# A helical minibinder against a streptococcal peptidase

The surface covered by this binder lay on a peptidase from Streptococcus, or possibly on one domain of it. It consisted of a hydrophobic ridge along one helix, bordered by charged side chains, and a neighbouring loop leading into another helical segment. The 80-residue minibinder rested its first and third helices across it. Every structure and outcome here came from computational prediction, and no binding was measured.

Target sequence: MLKYDKQIRLVIEKNIDLQYDINTIGVLDILTDYGIDSLKYISIIIALEDYFDIKIPDNYLDFSKSNTIQKLNLILEKLL

Starting binder: SYEAEIATALGSIDKLIGALTELLGIAKEKGQEEAIEALKEAIAALKEAAENIRDYTVDELREIFTQALMVRFKAWRENQ

Backbone model:
């Protein structure tokens, strides 16, 4: 169970207009397959920083291939 | 929708400008000349993007946001 699973899904849901129920996306599912491009990913990062009152280092901003809820959770586990 | 994506991008821009402006004040107070220059540049790029947002591609916005986040984190870290 991912420590920040519910919070990540809440942030995505509030900031991204998805055609899918966010709760149907698996933690290992590639977010680009659900319409989350690199700009939307950065918007999620900004929203997560605001939600958790943290600063996410620039080395975590690379959306070069794909990203998952699990990867976002690992970032948060390192910073919180 | 396109309009929802525009609204999200403008919200993110507003949050970034606010954070960068706060750091600019600190950098000016401490005489951090390189940080001052970088922060001014990032704020100007974000303001230009906000004023002309419909003229920017997704990739152009992503680059502006990425640079702004990198500048913000670097400036923030200098004051920790």
């Amino acid at each position: 169970m991912l420590k920040y699973d519910k919070q990540i899904r809440l942030v995505i849901e509030k900031n991204i207009d998805l055609q899918y129920d966010i709760n149907t996306i698996g933690v290992l599912d590639i977010l680009t397959d659900y319409g989350i491009d690199s700009l939307k990913y950065i918007s999620i990062i900004i929203a997560l920083e605001d939600y958790f009152d943290i600063k996410i280092p620039d080395n975590y901003l690379d959306f070069s291939k794909s990203n998952t809820i699990q990867k976002l959770n690992l970032i948060l586990e390192k910073l919180l | 929708s396109y309009e929802a994506e525009i609204a999200t991008a403008l919200g993110s821009i507003d949050k970034l400008i606010g954070a960068l402006t706060e750091l600019l004040g600190i950098a000016k107070e401490k005489g951090q000349e390189e940080a001052i220059e970088a922060l001014k540049e990032a704020i100007a790029a974000l303001k230009e993007a906000a004023e002309n947002i419909r003229d920017y591609t997704v990739d152009e916005l992503r680059e502006i946001f990425t640079q702004a986040l990198m500048v913000r984190f670097k400036a923030w870290r200098e004051n920790q």

Target Leu39, Ile42 and Ile46 formed the ridge, with Asp37 at one end and Glu49 and Asp50 at the other. The target's loop ran through Lys55, Ile56 and Pro57 toward Asp58. Each mutant was made from the best design so far, the incumbent, and compared with it.

## The ridge and the loop beside it

L16A, in the binder's first helix, ranked worse than the starting design. Binder Leu16 had rested against target Ile46, and with alanine there the binder could not be placed with confidence. A methyl group was probably too short to cover that part of the ridge.

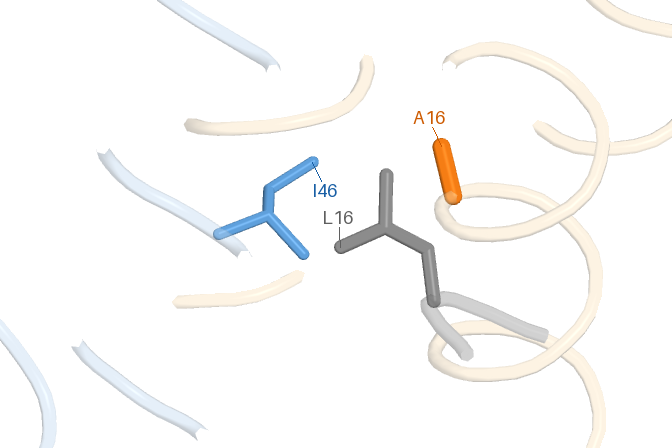
L16A beside target Ile46, with the old side chain in gray, the new one in orange and the target's residues in blue. The close-ups each come from a single predicted structure, whose polar contacts are dashed; only those that persist from model to model count as bonds in the text.

V58R, in the third helix, was predicted to be harmless but no improvement, and was not kept. Binder Val58 had touched target Leu39, whereas the arginine formed a salt bridge with target Asp37. Elsewhere, binder Phe73 picked up target Lys55, and binder Glu5 lost its packing against target Lys40. The gains and losses may have cancelled.

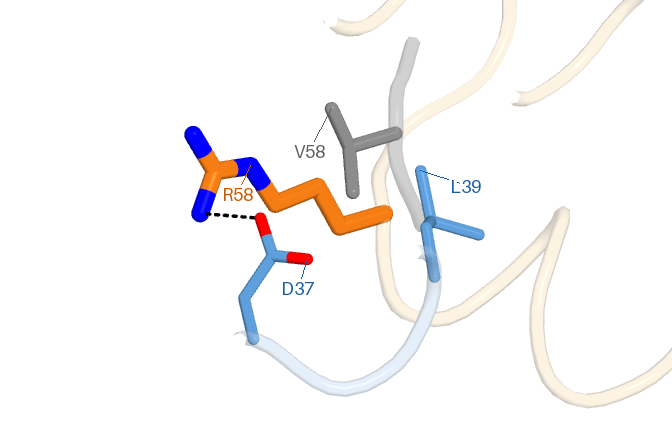
V58R with target Asp37 and Leu39.

F73P scored below the incumbent. The ring of binder Phe73 had lain against target Pro57, and the mutant gave no reliable complex. Proline lacks the backbone NH that a helix uses for hydrogen bonding, so it may have distorted the third helix as well as removing the ring.

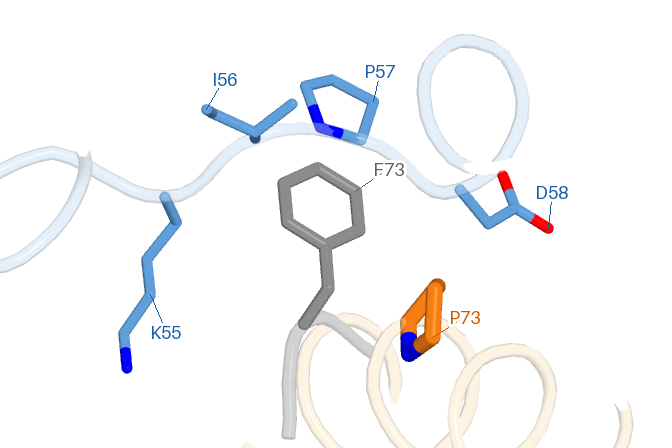
F73P with target Lys55, Ile56, Pro57 and Asp58.

M70H ranked about level with the incumbent, and methionine stayed. Binder Met70 had leaned on target Asp58; histidine kept that contact and added a hydrogen bond to the same residue. A bond to a carboxylate often just replaces one made by water, which could explain the lack of benefit.

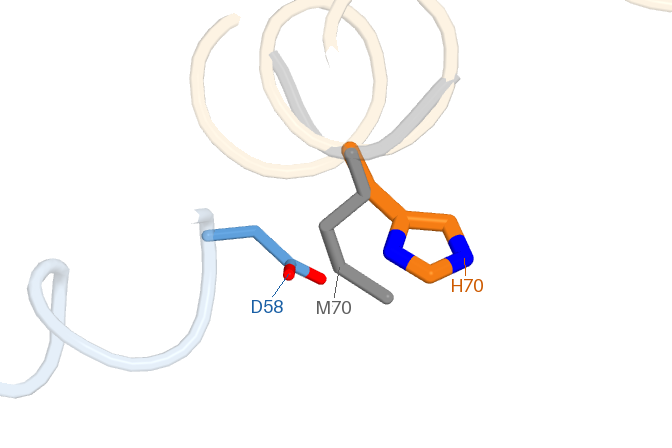
M70H next to target Asp58.

W76R was predicted to be harmful. Binder Trp76, near the end of the third helix, had lain alongside target Lys55, and the mutant's placement was uncertain. An indole offers a lysine a broad, electron-rich face, while arginine would bring a like charge, a plausible source of the penalty.

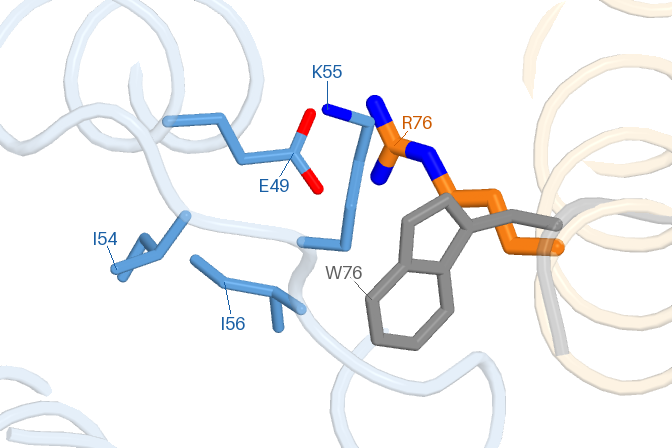
W76R laid onto the earlier design's pose, with target Glu49, Ile54, Lys55 and Ile56.

## The ridge and its acidic border

With K15M, the modelled interaction got weaker. Binder Lys15, on the first helix, had both touched target Ile46 and paired with target Asp50. Methionine has similar reach but no charge, so the missing salt bridge was the likely cause, although the predicted complex was too uncertain to show it.

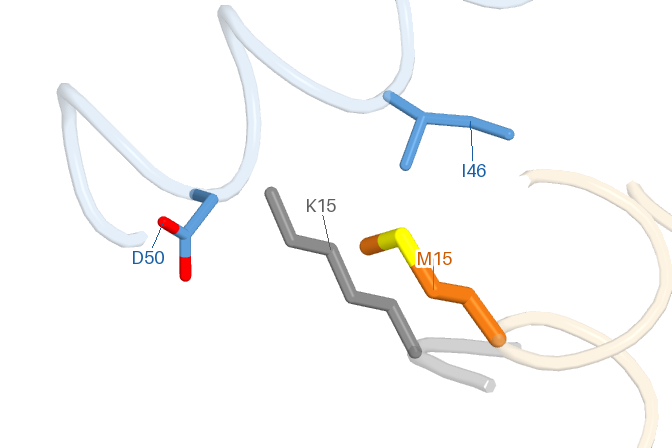
K15M with target Ile46 and Asp50.

L16Y ranked worse than the incumbent. Where binder Leu16 had fitted against target Ile46, tyrosine left no dependable arrangement of the two chains. Taken with the alanine mutant, this suggested a site that accepted neither a much smaller side chain nor a bulky ring with a polar tip.

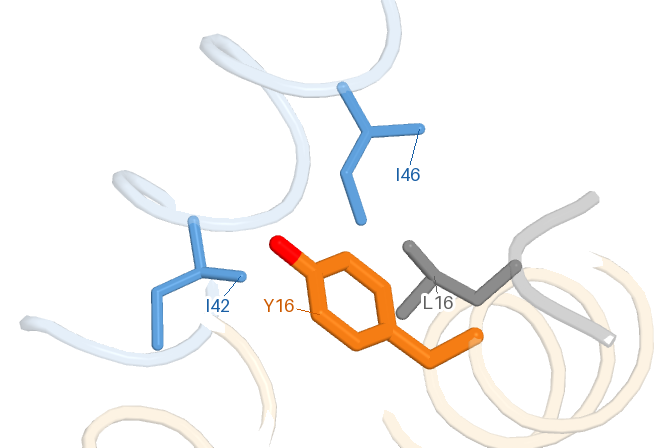
L16Y with target Ile42 and Ile46.

R72Q scored below the incumbent. From the third helix, binder Arg72 had formed a salt bridge with target Glu49 and lain against target Lys55. The mutant could not be positioned reliably. Glutamine is shorter and neutral, so polarity alone seemed insufficient here.

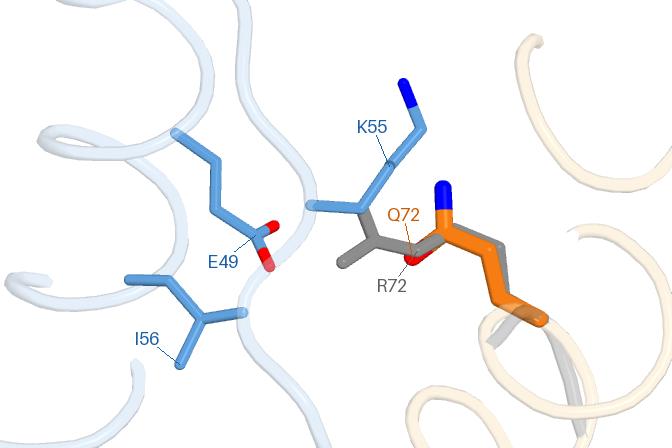
R72Q laid onto the earlier design's pose, with target Glu49, Lys55 and Ile56.

F65L ranked far better and became the incumbent. Binder Phe65, midway along the third helix, had contacted target Leu39 and Ile42, and leucine retained only Ile42. New packing appeared elsewhere, however: binder Ala4 met target Asp17, binder Arg62 met target Leu39, and binder Phe73 met target Lys55. The smaller side chain, still hydrophobic, may have let both helices settle more closely onto the target.

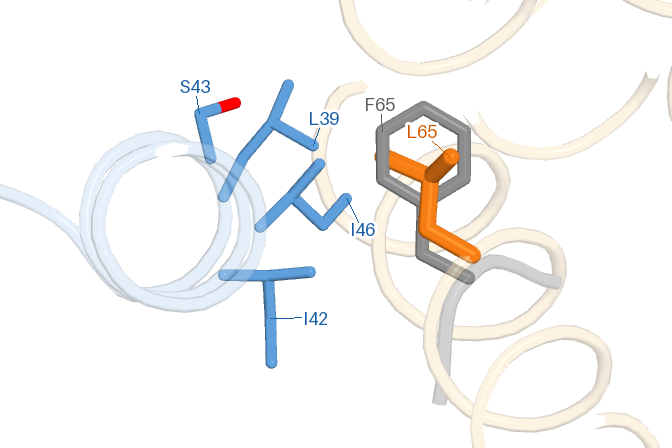
F65L with target Leu39, Ile42, Ser43 and Ile46.

R72D, made on the Leu65 design, left the modelled interaction far weaker. Binder Arg72 had engaged target Glu49 and Lys55, and no trustworthy complex emerged with aspartate. The swap would set a negative charge opposite that glutamate. Together with R72Q, it pointed to a need for a long, positive side chain.

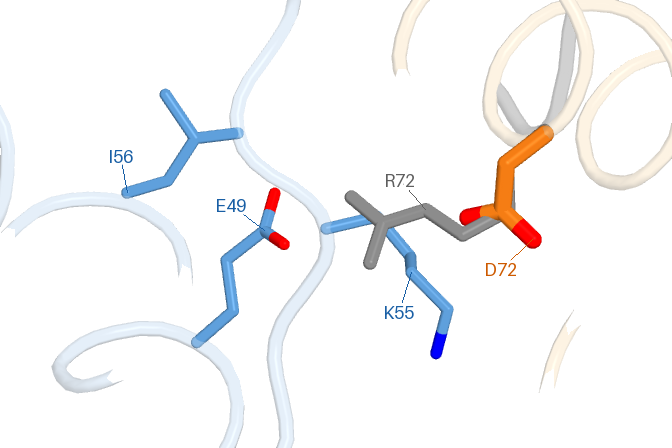
R72D laid onto the earlier design's pose, with target Glu49, Lys55 and Ile56.

## Along the binder's third helix

V58N was predicted to be helpful and was carried forward with F65L. Binder Asn58 sat against target Leu39, just as the valine had, so the contacts did not explain the gain.

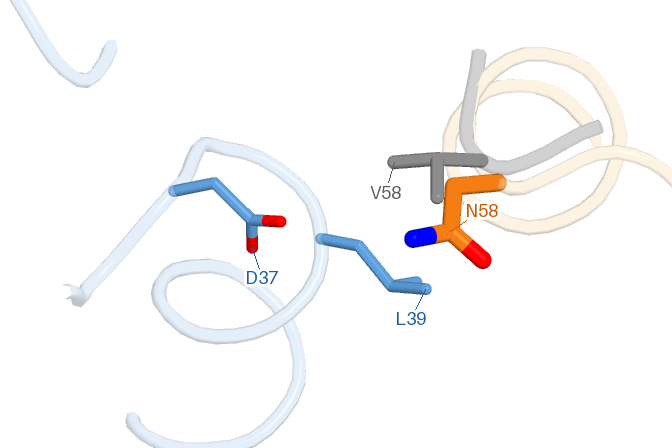
V58N with target Asp37 and Leu39.

W76R, repeated on this new incumbent, scored far below it. This time the arginine could be seen touching target Lys55, as the tryptophan had. But binder Arg72 and Phe73 both lost that lysine, and binder Met70 came away from target Asp58. Extra positive charge in place of the indole may have loosened this whole end of the interface.

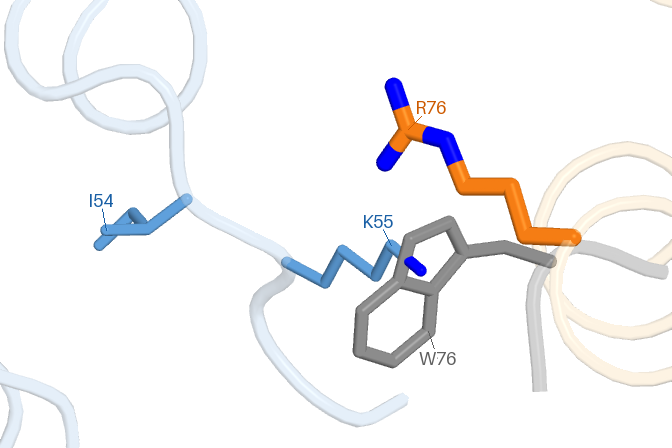
W76R with target Ile54 and Lys55.

L69E was predicted to be very harmful. In the incumbent, binder Leu69 nestled against the target's Ile46 and Leu61; with glutamate, the binder found no convincing position. Burying a carboxylate among aliphatic side chains strips it of water without offering a partner, which probably accounted for the result.

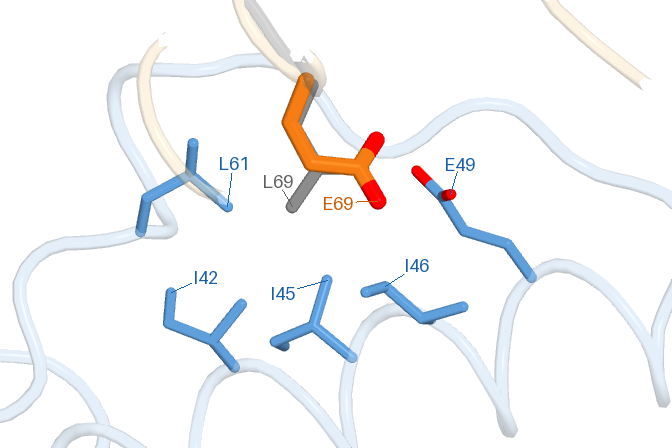
L69E laid onto the earlier design's pose, with target Ile42, Ile45, Ile46, Glu49 and Leu61.

F73V ranked far worse. Binder Phe73 had by now spread across target Lys55, Ile56 and Pro57, whereas valine only grazed Ile56, and binder Met70 lost its contact with target Asp58. Short, branched and nonpolar, the valine side chain apparently could not cover the loop and had no other way of engaging it.

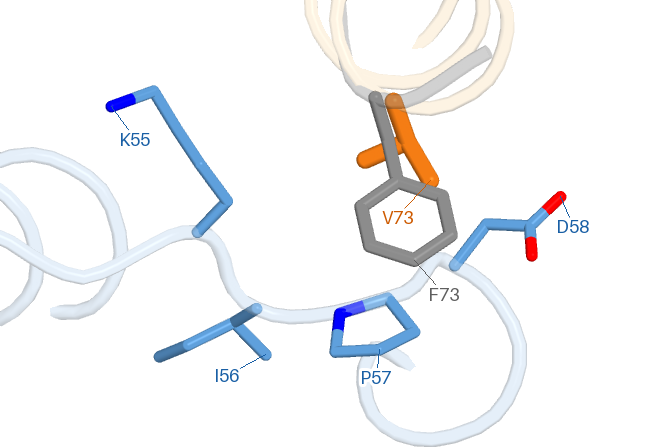
F73V with target Lys55, Ile56, Pro57 and Asp58.

L61R made the modelled interaction much weaker. The binder's Leu61 had covered target Leu39, and the arginine mutant had no well-defined binding mode. Arginine had been tolerated at binder position 58, where it reached target Asp37. One turn further along, it presumably put its charge against the hydrophobic ridge.

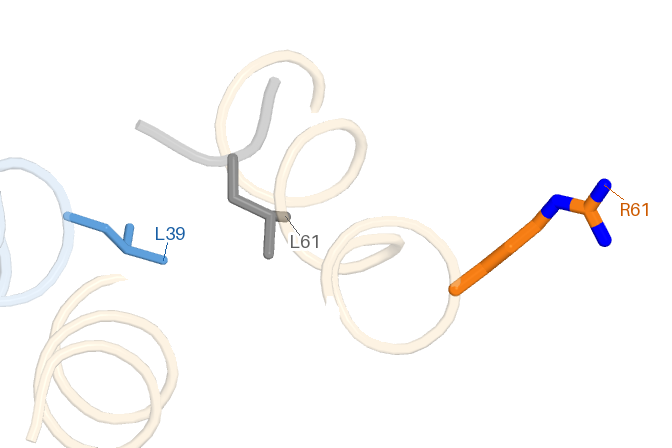
L61R laid onto the earlier design's pose, with target Leu39.

## The target's loop and nearby Ile46

F73G scored below the incumbent. Instead of the ring's packing across target Lys55, Ile56 and Pro57, glycine made only glancing contact with target Ile56, Pro57 and Asp58. On the third helix, binder Thr66 gained target Phe63, and binder Leu69 gained target Ile45 and Phe63. On the first, binder Ala4 and Glu5 lost their packing with target Asp17 and Lys40 respectively, and binder Thr8 lost a hydrogen bond to the backbone of target Asn15. The binder seemed to have tipped toward the vacated space at the first helix's expense.

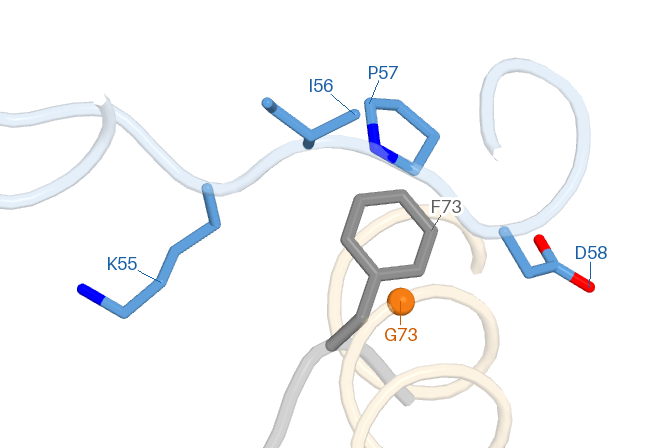
F73G with target Lys55, Ile56, Pro57 and Asp58.

F73R was predicted to be harmful. The arginine gave up the ring's contacts with target Lys55, Ile56 and Pro57, and instead lay against target Asp58 in a salt bridge. That charge pair apparently did not make up for leaving the loop unengaged.

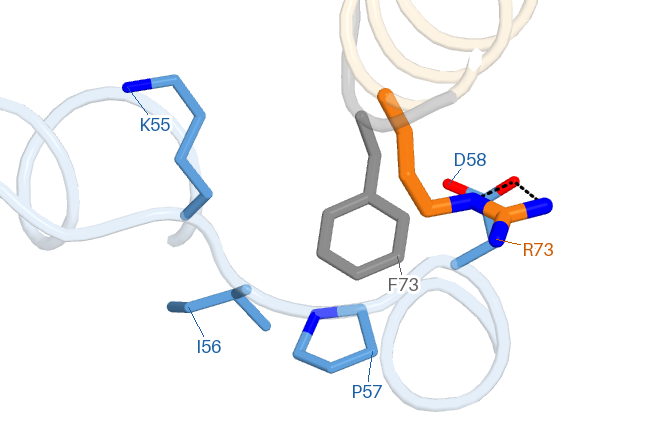
F73R with target Lys55, Ile56, Pro57 and Asp58.

L16I ranked worse than the incumbent. Isoleucine touched target Ile46 just as binder Leu16 had, so the contacts offered no explanation. Its branch lies closer to the backbone, which may have suited the helix or the local fit less well. Alanine, tyrosine and isoleucine had thus all fallen short of leucine, suggesting that shape mattered along with size.

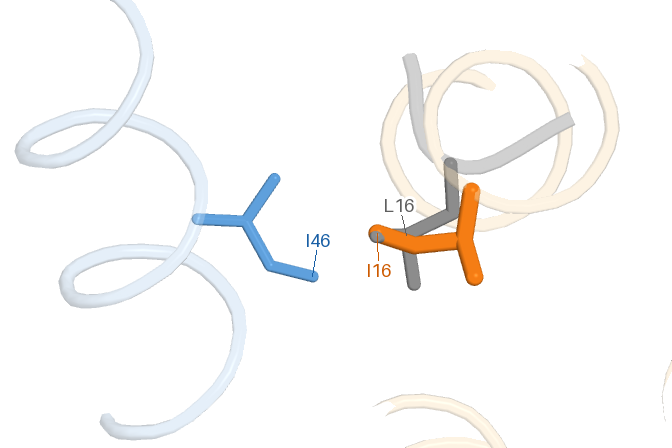
L16I next to target Ile46.

F73N scored far above the incumbent and replaced it. In place of the ring's packing on target Lys55, Ile56 and Pro57, binder Asn73 made hydrogen bonds to the backbone of target Ile56 and to target Asp58. A short amide seemed to have the reach and geometry to engage the loop backbone and the aspartate together, which none of the other residues tried there had been seen to do. The earlier losses at this position had therefore not meant that it needed an aromatic ring.

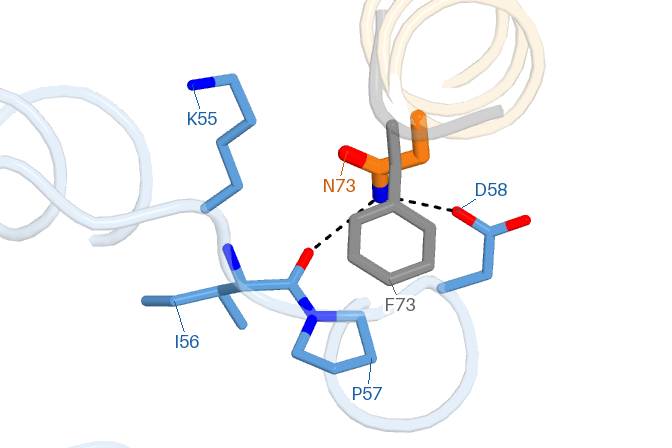
F73N with target Lys55, Ile56, Pro57 and Asp58.

## The interface as a whole

The best design overall carried F65L, V58N and F73N. It ranked far better than the start, and its interface was predicted with confidence.

Final binder: SYEAEIATALGSIDKLIGALTELLGIAKEKGQEEAIEALKEAIAALKEAAENIRDYTNDELREILTQALMVRNKAWRENQ

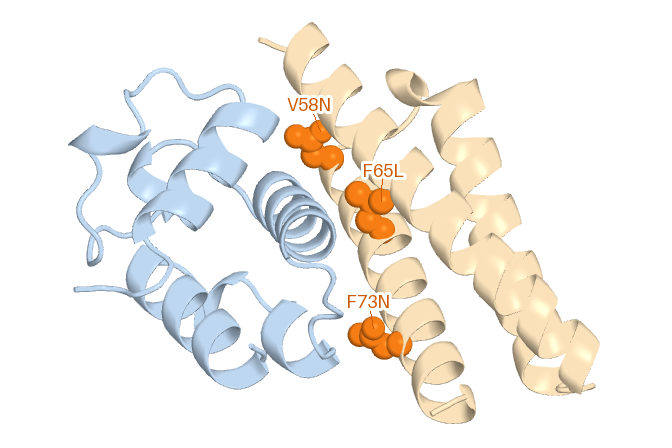
The final complex, with the target in pale blue, the binder in pale orange and the side chains changed by V58N, F65L and F73N as orange spheres.

Over the target's ridge, the predictions favored leucines: binder position 61 against target Leu39, 65 against target Ile42, 16 against target Ile46, and 69 against target Ile46 and Leu61. They disfavored the charged residues tried at binder positions 61 and 69, aromatic bulk at 16 and 65, and a shorter or differently branched side chain at 16. Binder position 58, at the ridge's end, was more permissive, with asparagine preferred for reasons that remained unclear.

Along the acidic border, they favored long, positive side chains, with binder Lys15 facing target Asp50 and binder Arg72 facing target Glu49. A neutral replacement ranked worse at each, and reversing the arginine's charge ranked far worse. Simply adding a salt bridge or hydrogen bond elsewhere was no assurance of a predicted gain.

At the loop, the predictions favored tryptophan over a positive side chain at binder position 76, against target Lys55, while binder position 70 accepted methionine or histidine. At binder position 73, they argued against proline, valine, glycine and arginine, and preferred even to phenylalanine an asparagine that bonded to both the backbone of target Ile56 and target Asp58.